# Designing a minibinder for a DUF1488 family protein

The target is a DUF1488 family protein from Pigmentiphaga litoralis.

Target sequence: MTNQTAAGNTPVVDGTGVRFTLFHDTRGPVVVEIARSTLRRIFQARSDAPDDLLDAYVNHQARIHQVATVKVPSDGMLLLSDGDFASNPPNPSHS

Starting binder sequence: SESLSKEERQQLRWLLDQYLNQLEIMRRRGAPPEAAREAYEVFLEQLPAFRRFVRRRRRRRRRR

Backbone model:
């Protein structure tokens, strides 16, 4: 019996974050987890409660999936954290 | 010219079910209508990726 951690096509919330599955063009289905702290700090989850984490994921899922899609997946689960969503990178102004 | 295989149809159904499940979550949680557009955009981005994945698998199988 094959264990699938993302429950297939529904997001799963646990103490470490929200896990979901995306379809990647070279790897097929890929399990992704976005960290609880990233949902809190970047995507403004109201609290650490599972419902608040799920709301943050759902309300921003297009951006979360887009970033996950361009990140090169390793074998196994892909982890997203704050660094993957840096919105203020140093650009040509050098500050 | 060629229709999808049984496995490919199952994978496409999986993508569709993912989108429908997201809509149901948003409905149950009272999400604003803008969240539904987010889910649709995710679905639309995955369709080209699925088609490329299918083409790569067909090339590998044709060598048999």
């Amino acid at each position: 019996m094959t264990n699938q951690t993302a429950a297939g096509n529904t997001p799963v919330v646990d103490g470490t974050g929200v896990r979901f599955t995306l379809f990647h063009d070279t790897r097929g289905p890929v399990v992704v987890e976005i960290a609880r702290s990233t949902l809190r700090r970047i995507f403004q989850a109201r609290s650490d409660a599972p419902d608040d984490l799920l709301d943050a994921y759902v309300n921003h899922q297009a951006r979360i999936h887009q970033v996950a899609t361009v990140k090169v997946p390793s074998d196994g689960m892909l982890l997203l954290s704050d660094g993957d969503f840096a919105s203020n990178p140093p650009n040509p102004s050098h500050s | 010219s060629e229709s999808l295989s049984k496995e490919e149809r199952q994978q496409l159904r999986w993508l569709l079910d993912q989108y429908l499940n997201q809509l149901e979550i948003m409905r149950r949680r009272g999400a604003p209508p803008e969240a539904a557009r987010e889910a649709y955009e995710v679905f639309l981005e995955q369709l080209p990726a699925f088609r490329r994945f299918v083409r790569r698998r067909r090339r590998r199988r044709r060598r048999r």

All structures and binding changes here are computed predictions rather than measurements.

## E38Y

Q: Is the E38Y variant's predicted binding stronger or weaker?

A: Much weaker. Binder E38, in helix 2, rests against target A62 and hydrogen-bonds to its backbone. With tyrosine, no reliable complex emerges, perhaps because a bulky, neutral ring cannot stand in for the carboxylate. The starting design remains the parent sequence, the best so far and the basis for comparison.

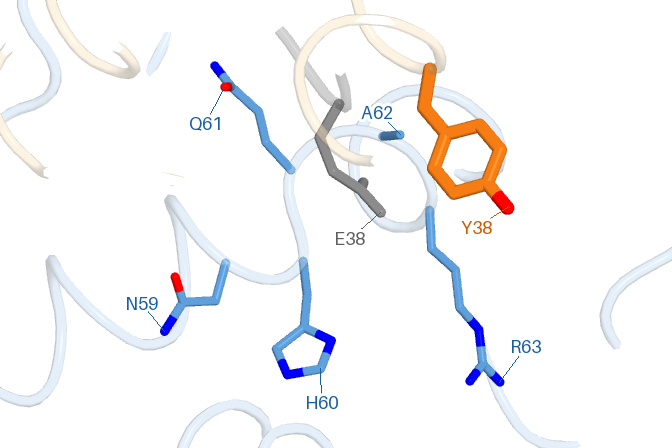
E38Y near target Q61 and A62, with the old side chain gray, the new one orange and target residues blue. Here and below, any dashes link polar atoms that lie close in one sampled model; the text counts only contacts that most of the models share.

## W14Q

Q: What's W14Q likely to do to binding?

A: Likely diminish it. Binder W14, in helix 1, lies across target G8, N9 and T21. The variant's placement is uncertain, but glutamine plausibly lacks the broad surface to cover this patch, so W14 stays.

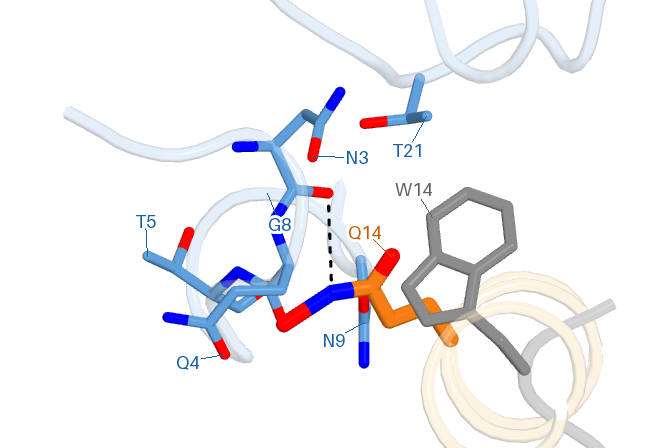
W14Q beside target G8, N9 and T21.

## E38R

Q: Is the E38R variant expected to keep, gain or lose binding?

A: It is expected to lose binding, and is set aside. No dependable structure shows where the arginine goes. Its positive side chain donates hydrogen bonds, so it probably cannot copy glutamate's bond to the backbone of target A62.

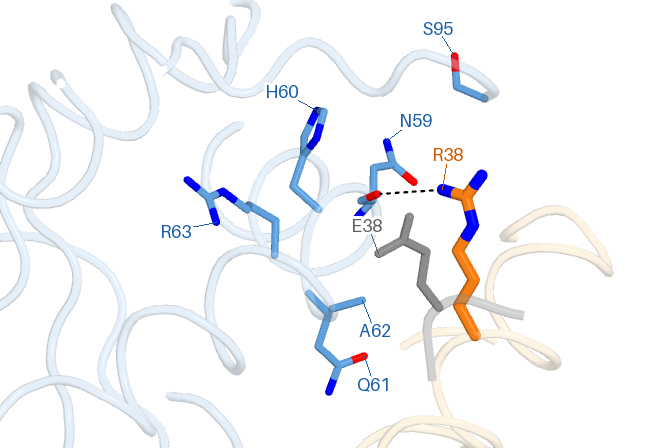
E38R with target N59 through R63.

## F50L

Q: What is the expected effect of F50L on binding?

A: It is expected to diminish binding. Binder F50, in helix 2, meets target F23, while the variant's contacts are unresolved. The smaller leucine may be a poor substitute for ring-against-ring packing, and F50 is retained.

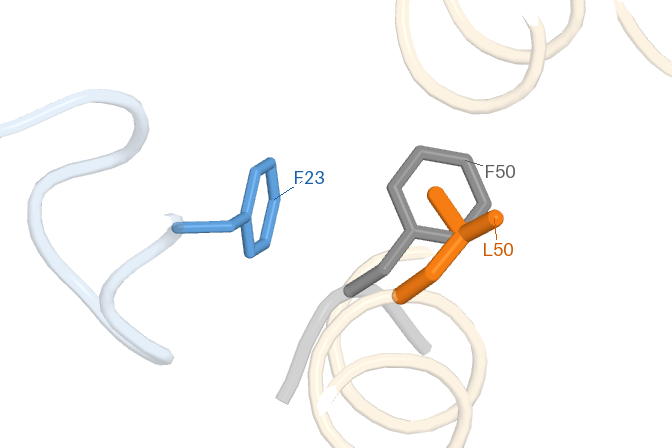
F50L next to target F23.

## V42S

Q: Is predicted binding lower or higher after V42S?

A: Far lower. Binder V42, in helix 2, nestles against target Q61, A62 and H65. The variant cannot be placed with confidence, but serine is presumably too small and polar for this spot. Valine stays.

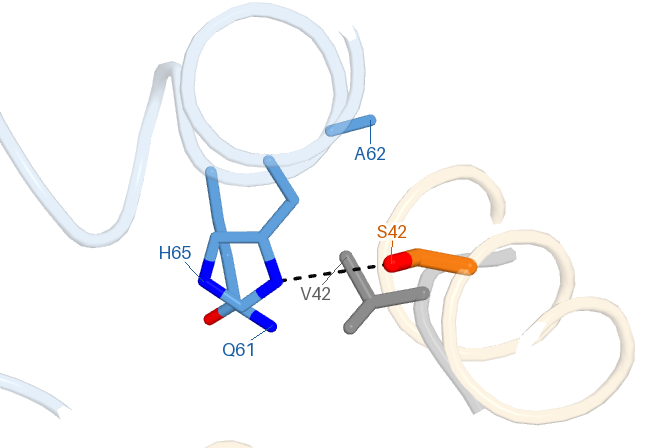
V42S facing target Q61, A62 and H65.

## N21Y

Q: Stronger or weaker: which describes the N21Y variant's modelled binding?

A: Weaker. Binder N21, in helix 1, hydrogen-bonds to the side chain and backbone of target N9. Tyrosine yields no trustworthy arrangement and is dropped; it may be too long to reproduce that polar fit.

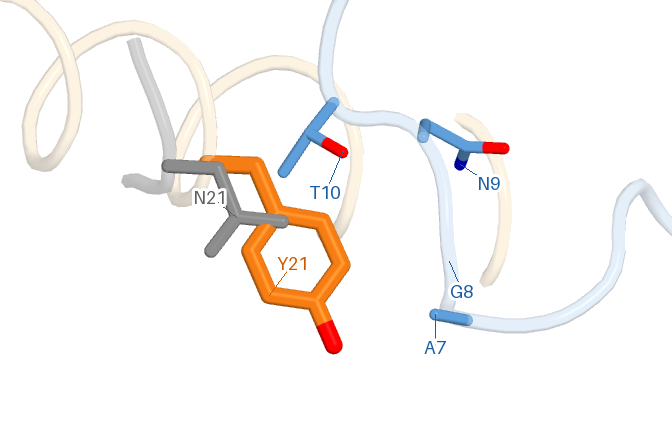
N21Y alongside target A7 through T10.

## M26I

Q: What is M26I likely to do to binding?

A: Likely enhance it. Both side chains touch target V58 from binder helix 1, so the contacts alone don't explain the gain. The less flexible isoleucine may give up less freedom on binding. M26I joins the parent sequence.

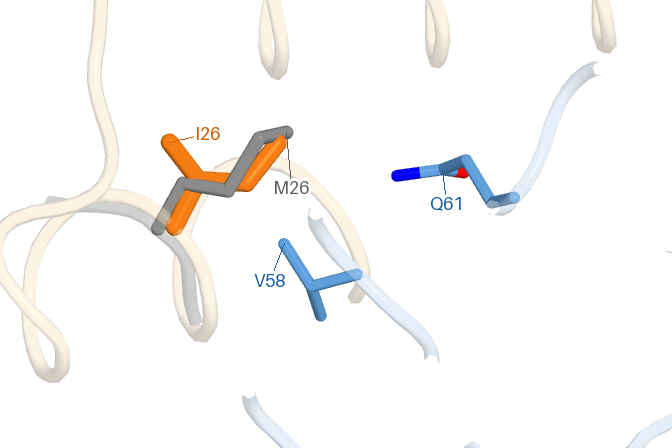
M26I near target V58 and Q61.

## I25L

Q: Should we expect the I25L variant to keep, gain or lose binding?

A: Likely keep it. Binder I25, in helix 1, touches target P11, and leucine also reaches target L54 and V58. Elsewhere, binder Q11 meets target F23, while binder F53 leaves target T26. The wider reach brings no clear benefit, so I25 stays.

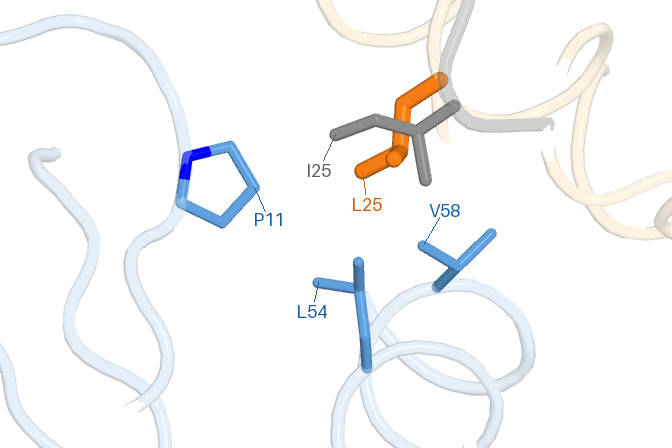
I25L with target P11, L54 and V58.

## E38K

Q: What effect is E38K expected to have on binding?

A: It is expected to weaken binding. Lysine still leans on target A62, but glutamate's hydrogen bond to that backbone disappears. This suggests that touching the site is not enough, and the replacement is discarded.

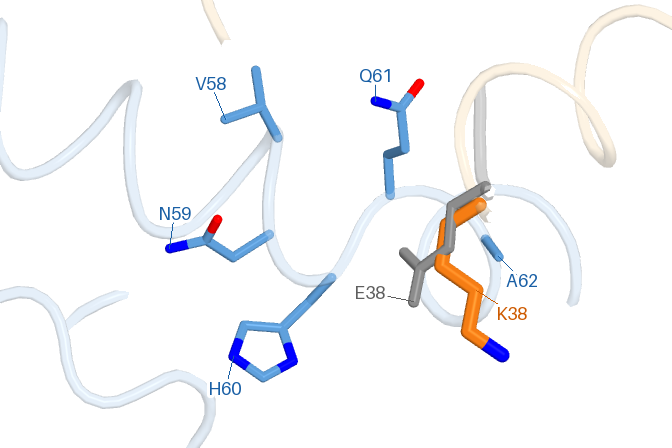
E38K beside target V58 through A62.

## R56V

Q: Is computed binding lower or higher after R56V?

A: Neither; essentially the same. In the parent sequence, R56 in helix 2 forms a salt bridge with target D25 and hydrogen-bonds to its backbone. Valine makes no lasting contact, so those bonds appear dispensable, possibly because binder R52 also pairs with that aspartate. The parent sequence is unchanged.

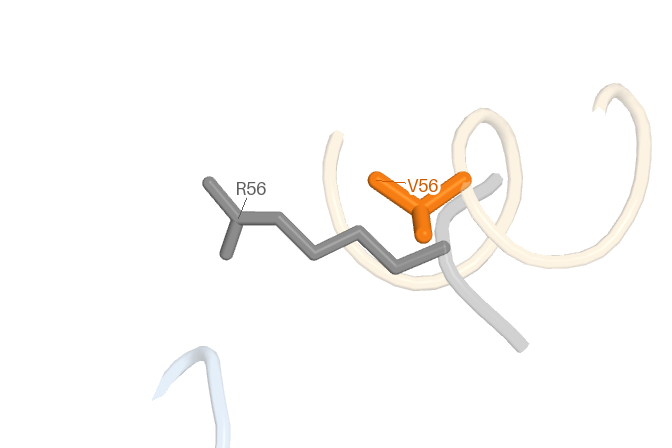
R56V with the old binder overlaid on the new pose and no target residue near enough to draw.

## L15I

Q: Is the L15I variant predicted to bind more strongly or more weakly?

A: More strongly. Either side chain contacts target F23 from binder helix 1. With isoleucine, binder Q11 also reaches that ring and binder R56 touches target T26, hinting that the different branching subtly adjusts the fit. L15I is carried forward.

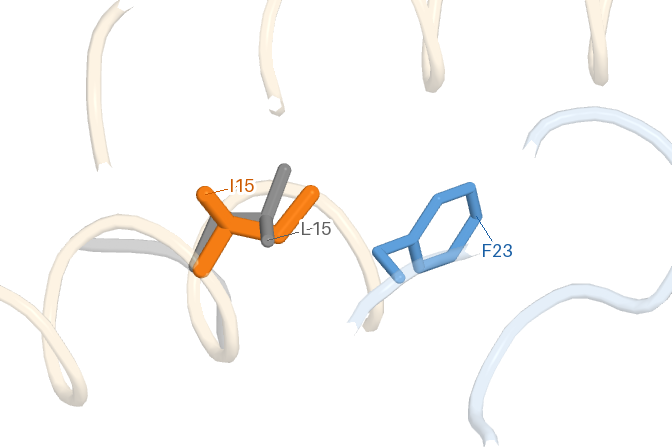
L15I against target F23.

## A31L

Q: What's A31L likely to do to binding?

A: Likely improve it. A31, in the binder's loop, only grazes target N59, whereas leucine settles against target D55 and V58. Binder Q22 trades a hydrogen bond with target Y57 for one with target Q61. Binder N21 loses its hydrogen bond to target T10, and binder E38 its packing against target A62. The added nonpolar surface plausibly outweighs these losses, and A31L enters the parent sequence.

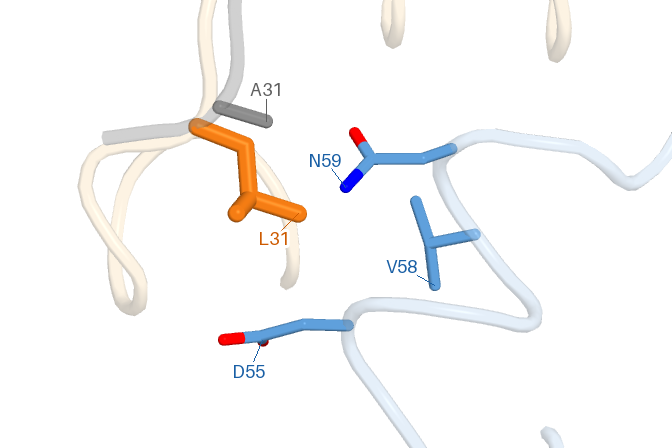
A31L with target D55, V58 and N59.

## F53Y

Q: Is the F53Y variant expected to keep, gain or lose binding?

A: Likely keep it. From binder helix 2, either ring contacts target F23, D25, T26 and G28. The extra hydroxyl seems to add little, so F53 remains.

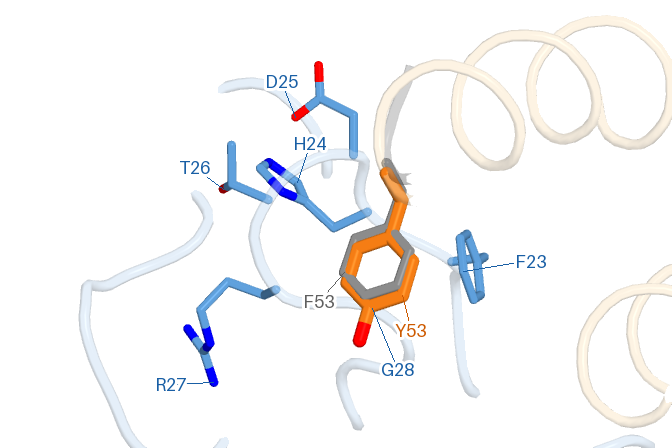
F53Y alongside target F23 through G28.

## E41S

Q: In short, what is the expected effect of E41S on binding?

A: Essentially none. Glutamate and serine alike only brush target A62 from binder helix 2, which suggests a peripheral position. The replacement is not adopted.

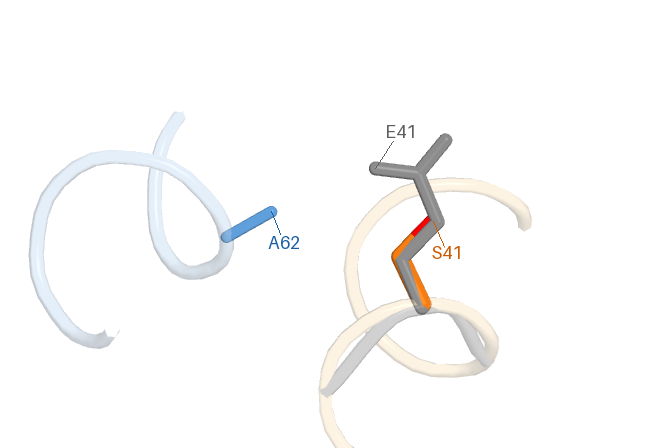
E41S near target A62.

## D17E

Q: Is modelled binding lower or higher after D17E?

A: Neither; about the same. Binder D17, in helix 1, scarcely reaches target N9, while the longer glutamate hydrogen-bonds to it. That bond may merely replace one with water, and D17 stays.

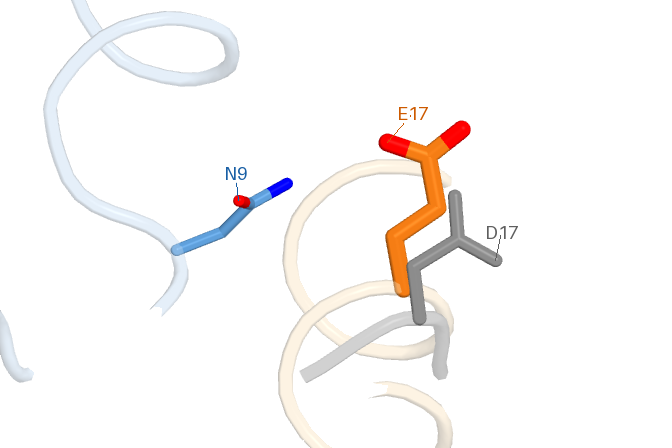
D17E next to target N9.

## E45Q

Q: Is the E45Q variant's predicted binding stronger or weaker?

A: Neither; about equal. Binder E45, in helix 2, skims target Q66, and glutamine only lightly meets target A62, H65 and Q66. The charge seems unimportant here, and the parent sequence stands.

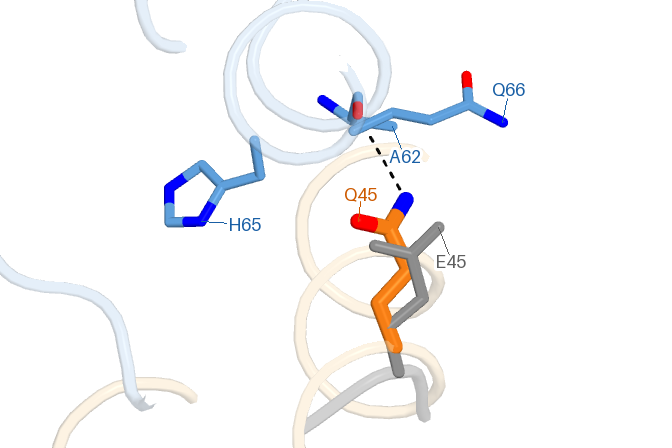
E45Q facing target A62, H65 and Q66.

## E38K on the L15I+M26I+A31L parent sequence

Q: What's E38K likely to do to binding in this setting?

A: Likely diminish it. Binder E38 now lies against target N59 and H60 and hydrogen-bonds to the backbone of target Q61 and A62. Lysine only touches target A62, probably because it cannot accept those bonds. E38 is kept.

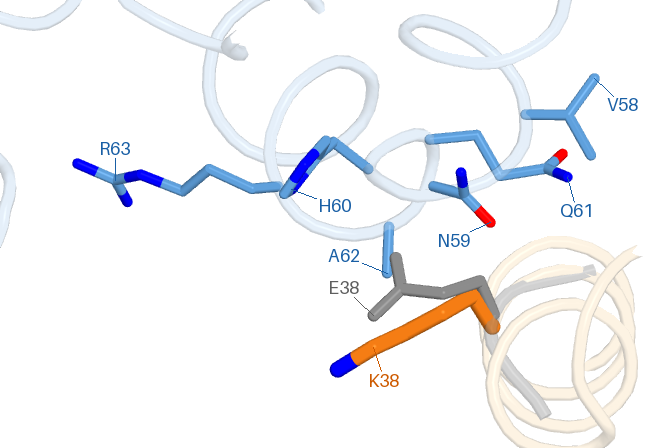
E38K with target V58 through R63.

## The final design: L15I+M26I+A31L

The best design overall carries L15I+M26I+A31L. Its interface is modelled with confidence, and it is predicted to bind far better than the starting design.

Final binder sequence: SESLSKEERQQLRWILDQYLNQLEIIRRRGLPPEAAREAYEVFLEQLPAFRRFVRRRRRRRRRR

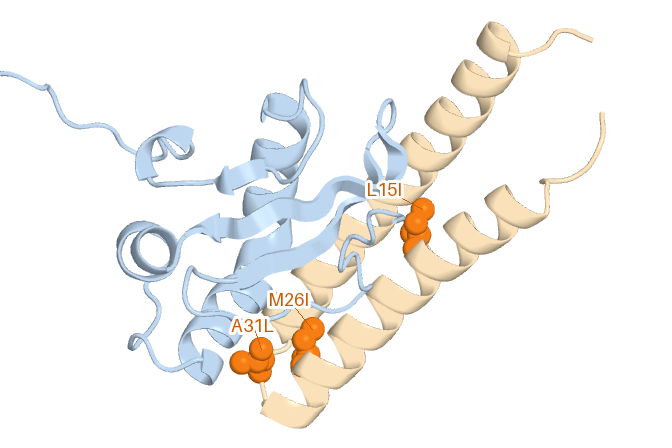
The whole final complex, with the target pale blue, the binder pale orange and the L15I+M26I+A31L side chains as orange spheres.

## What this target wants from a binder

The predictions favor branched, nonpolar side chains around target F23 and V58: isoleucine at binder position 15 for the former, and isoleucine at 26 and leucine at 31 for the latter. They also favor keeping the aromatic rings of binder W14, over target G8, N9 and T21, and binder F50, against target F23.

The favored polar anchors are binder N21, whose amide pairs with target N9, and binder E38, whose carboxylate meets the backbone of target Q61 and A62. Binder V42 supplies compact nonpolar packing on that same stretch.

The predictions argue most strongly against tyrosine at binder position 38 and serine at 42, and also against a positive charge at 38, tyrosine at 21, glutamine at 14 and leucine at 50. Binder positions 17, 25, 41, 45, 53 and 56 tolerate the replacements tried, and as I25L and D17E show, an added contact need not improve predicted binding.